Q: What is the target?

A: It is a DUF721 domain-containing protein from Gammaproteobacteria, possibly just one domain of it. The site spans two helical stretches and a neighbouring loop.

Q: The binder is an antibody Fv, and these are the sequences.

Target: MQDKTKGNPRNFKVGSNLSDLFEKAKEHNHLNALIKAEFSDQFKGLNLCFLGSQSATLLAKNSSIAFRAEKQKKQLLSLIKKIDGLTNIKSISIKVDKKN

Starting binder: VH: QVQLQQSDAELVKPGASVKISCKASGYKLAIRGMHWVKQKPEQGLEWIGYILADYDLIKYNEKFKGKATLTADKSSSTAYMQLNSLTSEDSAVYFCKMSLVGYWGQGTTLTVSS VL: DIVMTQSQKFMSTSLGNRVSVTCKASQNVDDNVAWFQQKPGQSPKTLIYSADLRESGVPDRFTGSGSGTDFTLTINNVQSEDLAEYFCQQYYNEPLTFGGGTKLEIK

Predicted structure:
């Protein structure tokens, strides 16, 4: 099979490290770890649950944390947009972990 | 807070190679998304590429492929950029930068004497 | 490659004035624009990201605006320490590219 990266337009990066970056973006556990390492106080009791193309869902440990997060939603979004792989997020939503 | 400490200024001859280091320190761990930027006097800033050390992922601006080689040592939290086949056009200040909009190193001045 | 154009290379103003530094992208970059300040002899410092979000520790007199292709950094109540060069950068698509810079002088 011939390598399809030959002759491709410069803005189409098939076969480049960009495809590996997209695969890493599916590893939301790593992105959650980056958020927690960088902004541990602000994201205490919150974890990245789901990542869409322009949206992120945070899972709150309990209703109290969810209430706090809803009040700080704008700040949380601004912090997420500093993280490589999350710069295109435009909205967040908060869900409560119903396990307890 | 993350701090980035780069290696000292270099004065080298054309044709040589140089390896610039960038050590991350502070409460934050791991080199993740270390970017490198070139600044020539009066010509502004150019993005060289980045390295995601946790995934061994490296991306280059096509302009710098073959010129720059990015590596990292996760155990020492140090990223490296090697520049090969140096010419006077490579004389510049080189910055490391952690994340797209995050912390900048102090810069490393490279002078390639003709 | 996305070209970021800062049409004003130099700007001159007086203390207390308001100045606006503009940056135009050659194509849509949504809000994926950052602004950096570089004082003489120093490394760049991030002022604004996501077009209008202020980095921690940056004075309120710095504001960013715009989306798509037209972006503006506004400096209100210019102070003497604002003597610097200002760069925009897009991070919407690779390669990441910077504007040519705008040097702010204070009379």
């Amino acid at each position: 099979m011939q390598d399809k990266t030959k002759g491709n337009p410069r803005n189409f990066k098939v076969g480049s490290n960009l495809s590996d970056l997209f695969e890493k973006a599916k590893e939301h556990n790593h992105l959650n770890a980056l958020i927690k390492a960088e902004f541990s106080d602000q994201f205490k009791g919150l974890n990245l649950c789901f990542l869409g193309s322009q949206s992120a869902t945070l899972l709150a440990k309990n209703s109290s944390i969810a209430f706090r997060a809803e009040k700080q939603k704008k700040q949380l979004l601004s912090l997420i947009k500093k993280i490589d792989g999350l710069t295109n997020i435009k909205s967040i939503s908060i869900k409560v972990d119903k396990k307890n | 807070q993350v701090q980035l400490q780069q290696s000292d200024a270099e004065l080298v001859k054309p044709g040589a190679s140089v390896k610039i280091s960038c050590k991350a320190s502070g409460y934050k761990l791991a080199i993740r998304g270390m970017h490198w930027v070139k600044q020539k006097p009066e010509q502004g800033l150019e993005w060289i590429g980045y390295i995601l050390a946790d995934y061994d992922l490296i991306k280059y601006n096509e302009k710098f492929k073959g010129k720059a080689t990015l590596t990292a040592d996760k155990s020492s939290s140090t990223a490296y950029m090697q520049l090969n086949s140096l010419t006077s056009e490579d004389s510049a200040v080189y910055f490391c930068k952690m994340s797209l909009v995050g912390y900048w190193g102090q810069g490393t001045t490279l002078t390639v004497s003709s | 490659d996305i070209v970021m154009t800062q049409s004003q290379k130099f700007m001159s103003t007086s203390l207390g004035n308001r100045v606006s530094v503009t940056c135009k992208a050659s194509q849509n970059v949504d809000d994926n624009v950052a602004w950096f300040q570089q004082k003489p002899g120093q490394s760049p410092k991030t002022l604004i990201y996501s077009a209008d979000l202020r980095e921690s520790g940056v004075p309120d007199r710095f504001t960013g605006s715009g989306s798509g292709t037209d972006f503006t950094l506004t400096i209100n109540n210019v102070q003497s320490e604002d003597l610097a060069e200002y760069f925009c950068q897009q991070y919407y698509n690779e390669p990441l590219t910077f504007g040519g810079g705008t040097k702010l002088e204070i009379k």

How do they meet?

A: Heavy Y55 lies against target H30, and heavy L100 against target D84 and T87. Light Y49 rests on target S78 and K82, while light D31 and light E55 pair with target K81 and K82, respectively. All structures and binding effects here are computed, not measured, and may be mistaken.

Numbering runs sequentially along each chain. Binder residues are marked heavy or light, and the rest belong to the target. The baseline is the best design so far.

Q: Suppose someone swaps in light S50->Q. Is that an upgrade for binding?

A: No, a large predicted downgrade. The serine only grazes K81, and with glutamine no reliable binding arrangement emerges. There may be too little room for the longer side chain.

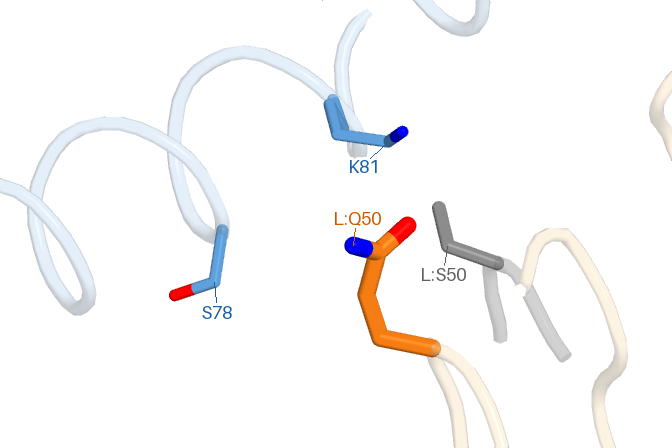
Light S50->Q near target S78 and K81, with the old side chain gray, the new one orange and target residues blue. These views use one predicted model apiece and draw its polar contacts as dashes; the text counts only contacts that most of the models share.

Q: Does heavy D54->Y/Y55->L reduce affinity for the target?

A: No, it raises predicted affinity, and this mutant becomes the baseline. Heavy Y54 lies against H30, where the aspartate had no lasting contact. Heavy L55 gives up the tyrosine's hydrogen bond to H30 but touches both H30 and K26. The binder shifts, letting heavy I31 meet A33 and hydrogen-bond to H30 through its backbone. Better nonpolar cover of this helix may explain the pair's gain.

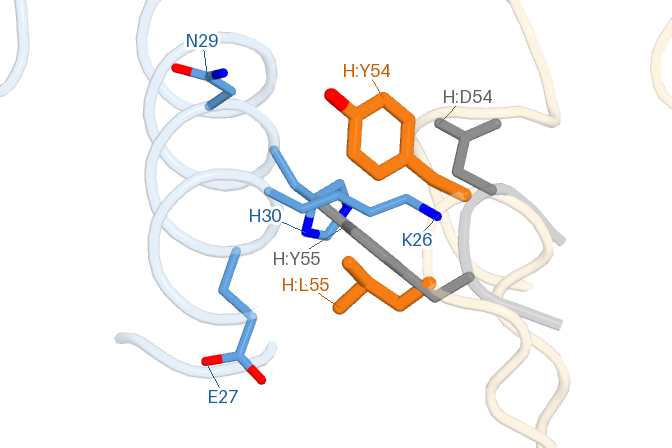
Heavy D54->Y/Y55->L near target K26, E27, N29 and H30, with the old binder laid onto the new pose.

Q: Does binding get worse or better with heavy Y27->H/Y54->H/L55->K and light Y49->S?

A: Worse, by prediction. Heavy H54 still touches H30, heavy K55 forms a salt bridge with E27, and light S49 hydrogen-bonds to K82. But heavy H27 loses A37, light S49 loses S78, and the shifted binder drops heavy R32's contacts with L34 and E38. The new polar contacts apparently cannot repay those losses.

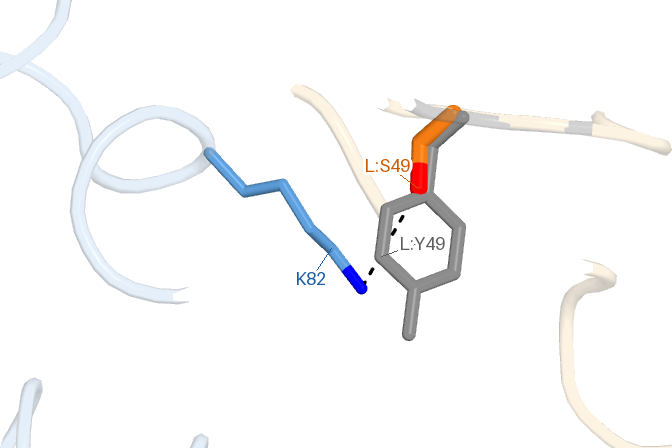
Light Y49->S near target K82, with the old binder laid onto the new pose.

Q: Would heavy Y54->N be an upgrade?

A: No, more of a predicted wash, so the baseline stays. Asparagine scarcely reaches H30, and heavy I31 loses its hydrogen bond to H30 and its contact with A33. The ring therefore seems dispensable, and the previous gain may owe more to heavy L55.

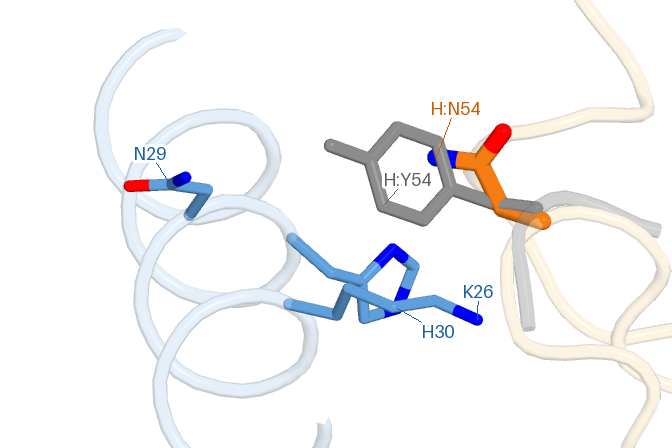
Heavy Y54->N near target K26, N29 and H30.

Q: Does heavy Y27->H with light Y49->R/S50->G/Y92->L reduce affinity?

A: Yes, predicted affinity falls sharply, and no convincing complex forms. In the baseline, heavy Y27 touches A37, light Y49 holds S78 and K82, light S50 hydrogen-bonds to K81, and light Y92 has no regular partner. Arginine beside the target's lysines could be repelled, but no single mutation can be blamed.

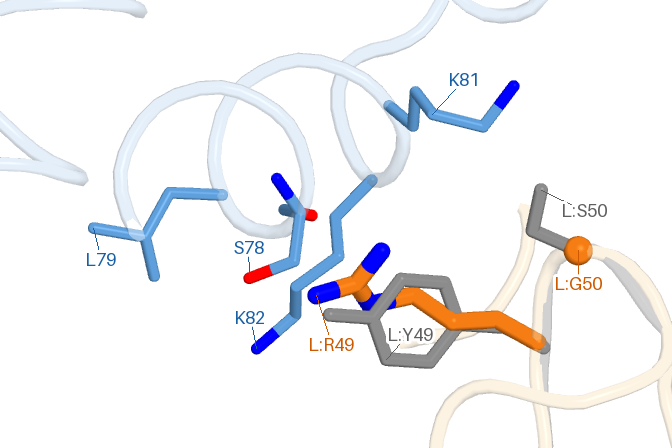
Light Y49->R/S50->G near target S78, L79, K81 and K82, with the mutant laid onto the earlier pose.

Q: Is binding worse or better with light S50->N?

A: Worse, the prediction says. The serine's hydrogen bond to K81 gives way to one with that residue's backbone, plus some packing, while heavy I31 loses A33. Together with the glutamine result, this suggests that larger side chains fit poorly here, even when they find a partner.

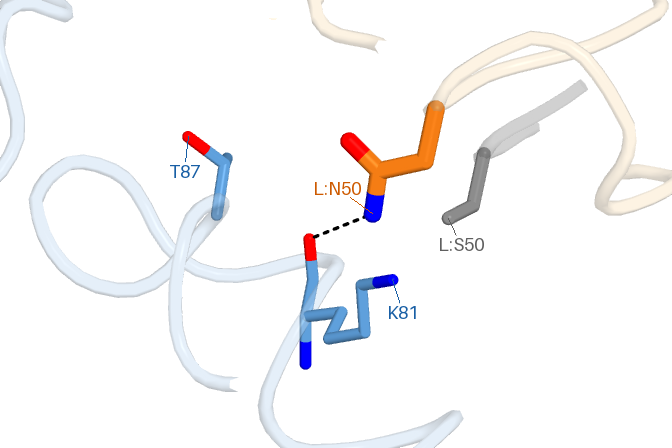
Light S50->N near target K81 and T87.

Q: Suppose we try heavy R32->Q with light S50->R. Is that an upgrade?

A: No, a large computed downgrade, with no dependable pose. The mutations remove the arginine that touches L34 and pairs with E38, and put a bulky positive residue where serine bonds to K81. Either could hurt.

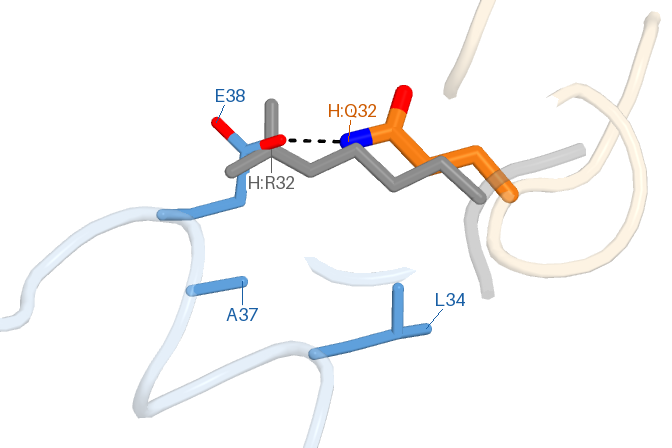
Heavy R32->Q near target L34, A37 and E38.

Q: Does heavy Y50->S reduce affinity?

A: Yes, in the prediction it does. The tyrosine only brushes D84, and serine makes no lasting contact. The binder shifts, gaining light-chain bonds to K81 and K90, but light Y49 loses its hydrogen bond to S78, and light L53 its contact there. The ring may help position the binder.

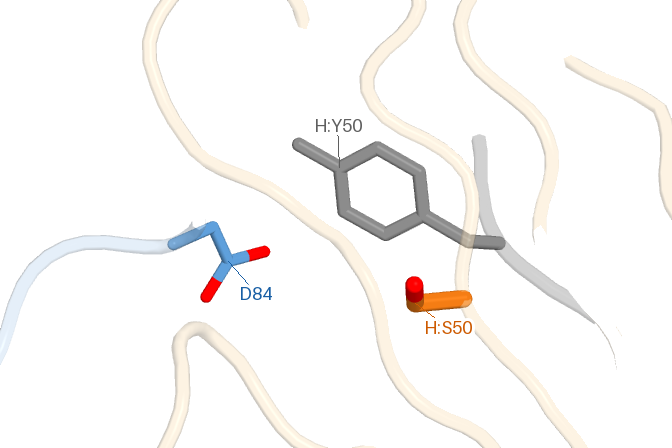
Heavy Y50->S near target D84.

Q: Does binding get worse or better with heavy Y54->D/L57->K/L100->T and light Y92->S?

A: Most likely neither, going by the prediction, so none is kept. Heavy D54 trades packing on H30 for a hydrogen bond. Heavy T100 makes the same trade at D84 and keeps its backbone bond there. Heavy position 57 and light position 92 have no steady partner before or after.

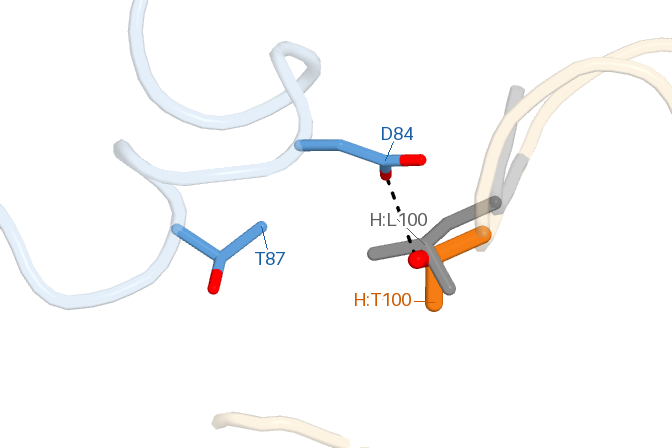
Heavy L100->T near target D84 and T87.

Q: Would swapping in heavy Y27->E/S99->Y be an upgrade?

A: No, it is computed to be a wash. Heavy Y99 reaches L34 and E38, hydrogen-bonding to the latter, whereas serine only skimmed D84. Heavy E27 loses the contact with A37, so gain and loss may cancel.

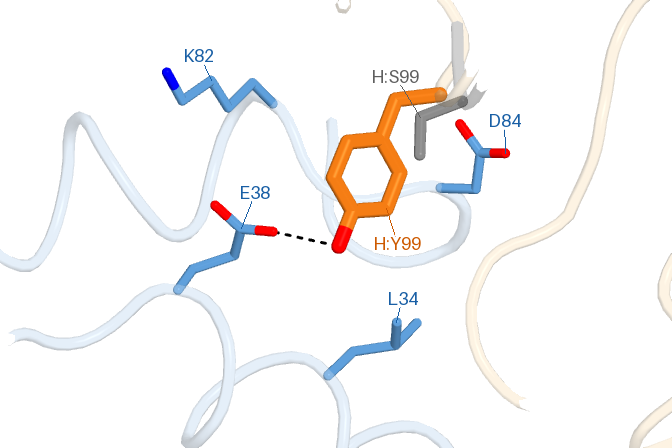
Heavy S99->Y near target L34, E38, K82 and D84.

Q: Does heavy L55->I reduce affinity?

A: Yes, predicted affinity drops. Isoleucine keeps H30 but touches L21 instead of K26, and the shifted binder loses heavy I31's backbone bond to H30. Since the two side chains are similarly hydrophobic, shape probably matters.

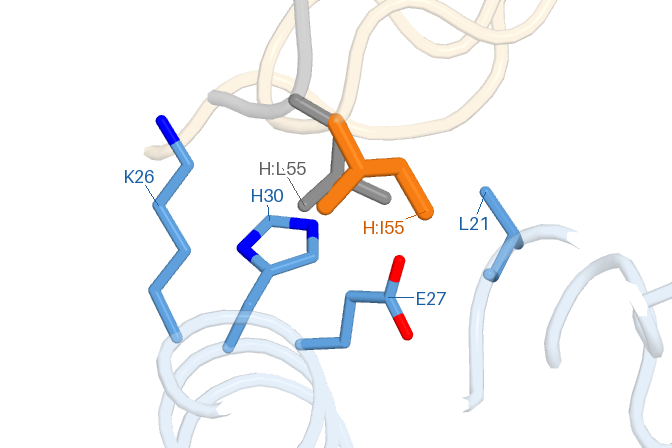
Heavy L55->I near target L21, K26, E27 and H30.

Q: Is binding worse or better with heavy V101->E and light Y49->H?

A: It is expected to be worse. Heavy E101 gives up valine's contact with K82 and sits near E38, where like charges may repel. Light H49 still touches S78 and K82 but loses the hydrogen bond to the S78 backbone. D84 also parts from heavy L100, bonding instead to heavy Y50 and heavy S99.

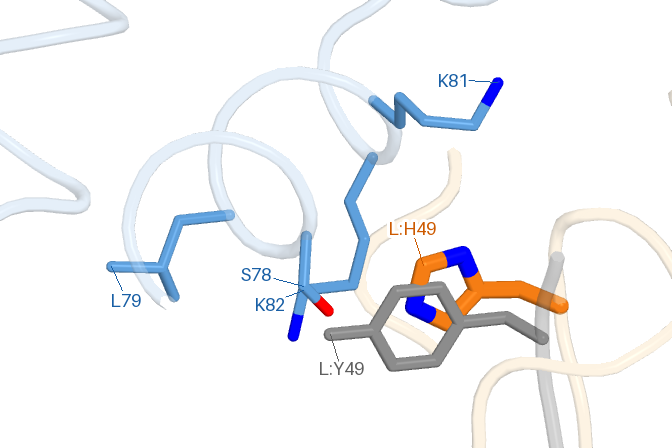
Light Y49->H near target S78, L79, K81 and K82.

Q: Suppose the mutant is heavy L55->Y with light Y49->W. Is that an upgrade?

A: No, a steep predicted downgrade, leaving no trustworthy pose. Larger side chains replace those against K26 and H30, and against S78 and K82. Crowding is plausible, although the starting design accommodates heavy Y55 when its neighbour is aspartate.

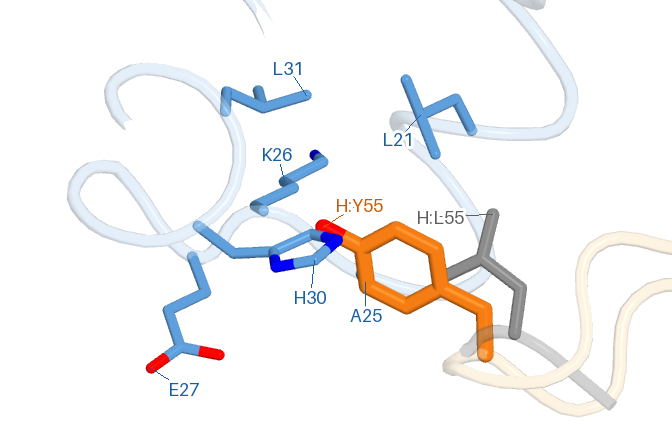
Heavy L55->Y near target L21, A25, K26, E27, H30 and L31.

Q: Does heavy G33->Y reduce affinity?

A: No, it raises predicted affinity and gives a new baseline. Glycine has no steady contact, while tyrosine lies against both H30 and D84. It appears to fill a gap between the two sides of the site, outweighing heavy L100's lost packing on D84.

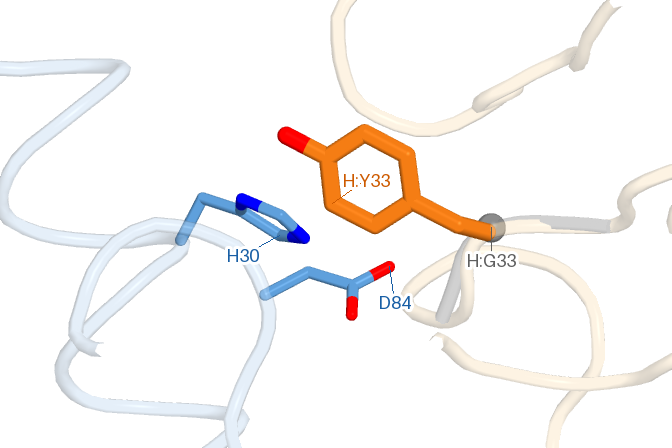
Heavy G33->Y near target H30 and D84.

Q: Does binding get worse or better with light E55->D?

A: Neither, as modelled, and the baseline stands. The shorter acid still forms the salt bridge with K82, so either length seems to serve. Heavy L100 regains its packing on D84, while heavy V101 loses K82.

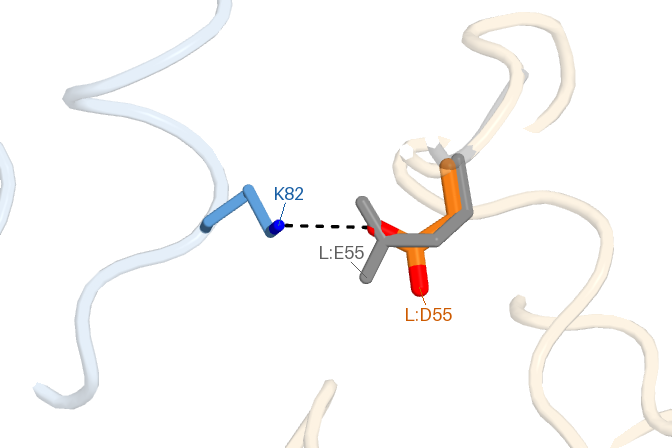
Light E55->D near target K82.

Q: Would light N32->L be an upgrade?

A: No, another predicted wash. Leucine rests on T87, which asparagine hardly reaches, but heavy H35 loses a hydrogen bond to D84, perhaps offsetting that.

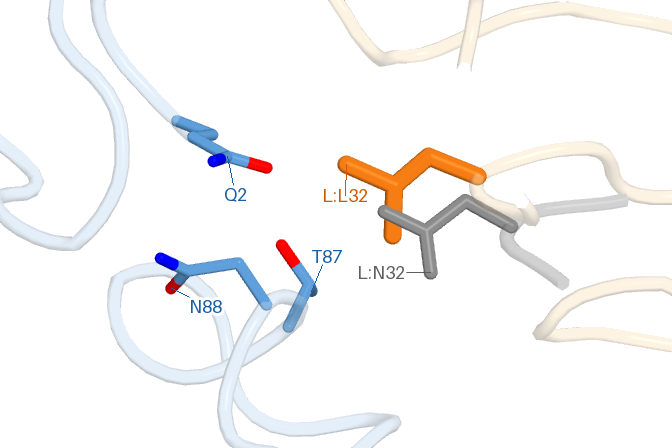
Light N32->L near target Q2, T87 and N88.

Q: Does heavy K28->D/R32->Y/L57->R with light E55->D reduce affinity?

A: No, predicted affinity rises, and all these mutations enter the baseline. Heavy Y32 replaces arginine's salt bridge to E38 with a hydrogen bond and lies against L34 and A37. Heavy R57 pairs with E27, where leucine had no partner. Heavy position 28 stays out of contact, and light D55 keeps K82. That last mutation is neutral alone, so the new heavy-chain contacts are the likelier cause, though their shares are unknown.

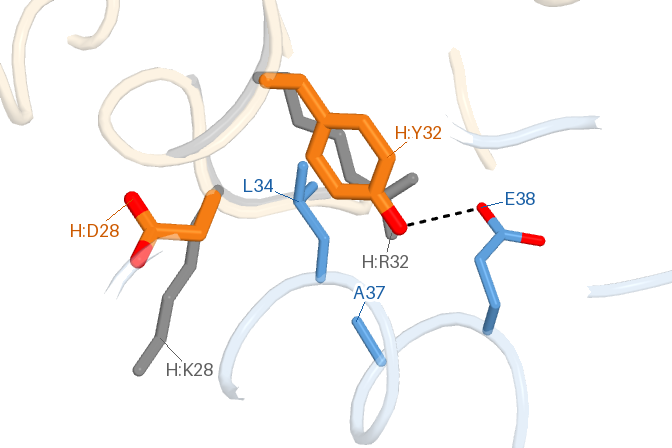
Heavy K28->D/R32->Y near target L34, A37 and E38.

Q: On this baseline, is binding worse or better with light N32->L?

A: Most likely neither, by prediction, so it is not kept. Here the asparagine hydrogen-bonds to the backbone of T87. Leucine substitutes packing on T87, and light D31 loses a salt bridge to K90. The exchange appears roughly even.

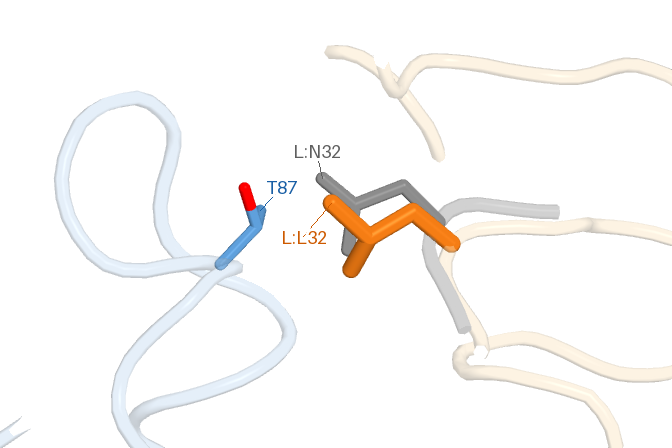
Light N32->L near target T87.

Q: Which design is best overall?

A: The one with heavy K28->D/R32->Y/G33->Y/D54->Y/Y55->L/L57->R and light E55->D. It is predicted to bind far better than the start, with a confidently modelled interface.

Final binder: VH: QVQLQQSDAELVKPGASVKISCKASGYDLAIYYMHWVKQKPEQGLEWIGYILAYLDRIKYNEKFKGKATLTADKSSSTAYMQLNSLTSEDSAVYFCKMSLVGYWGQGTTLTVSS VL: DIVMTQSQKFMSTSLGNRVSVTCKASQNVDDNVAWFQQKPGQSPKTLIYSADLRDSGVPDRFTGSGSGTDFTLTINNVQSEDLAEYFCQQYYNEPLTFGGGTKLEIK

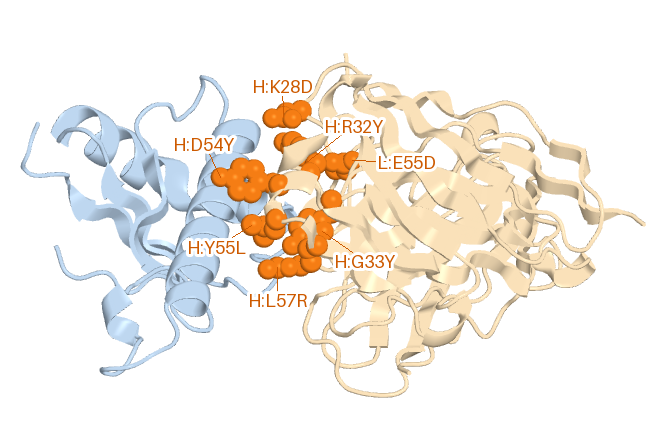
The whole final complex, with the target pale blue, the binder pale orange and side chains that differ from the start as orange spheres.

Q: What does this target want from a binder?

A: The predictions favor aromatic and nonpolar cover along the helix bearing H30. That means tyrosine at heavy 33, spanning H30 and D84, and leucine rather than isoleucine at heavy 55. Tyrosine at heavy 32, against L34, A37 and E38, and arginine at heavy 57, facing E27, are favored as part of a group. Heavy 54 is more forgiving.

Across the site, the predictions favor acids at light 31 and light 55 facing the target's lysines, a small serine at light 50, and keeping heavy Y50. Heavy H35 and the backbone of heavy L100 hold D84. Light Y49 also looks worth keeping, though it is only ever replaced alongside other mutations.

They disfavor larger residues at light 50 and, less certainly, positive charge beside K81 and K82 or an acid at heavy 101 near E38. An added contact is not enough by itself, since it can cost others elsewhere.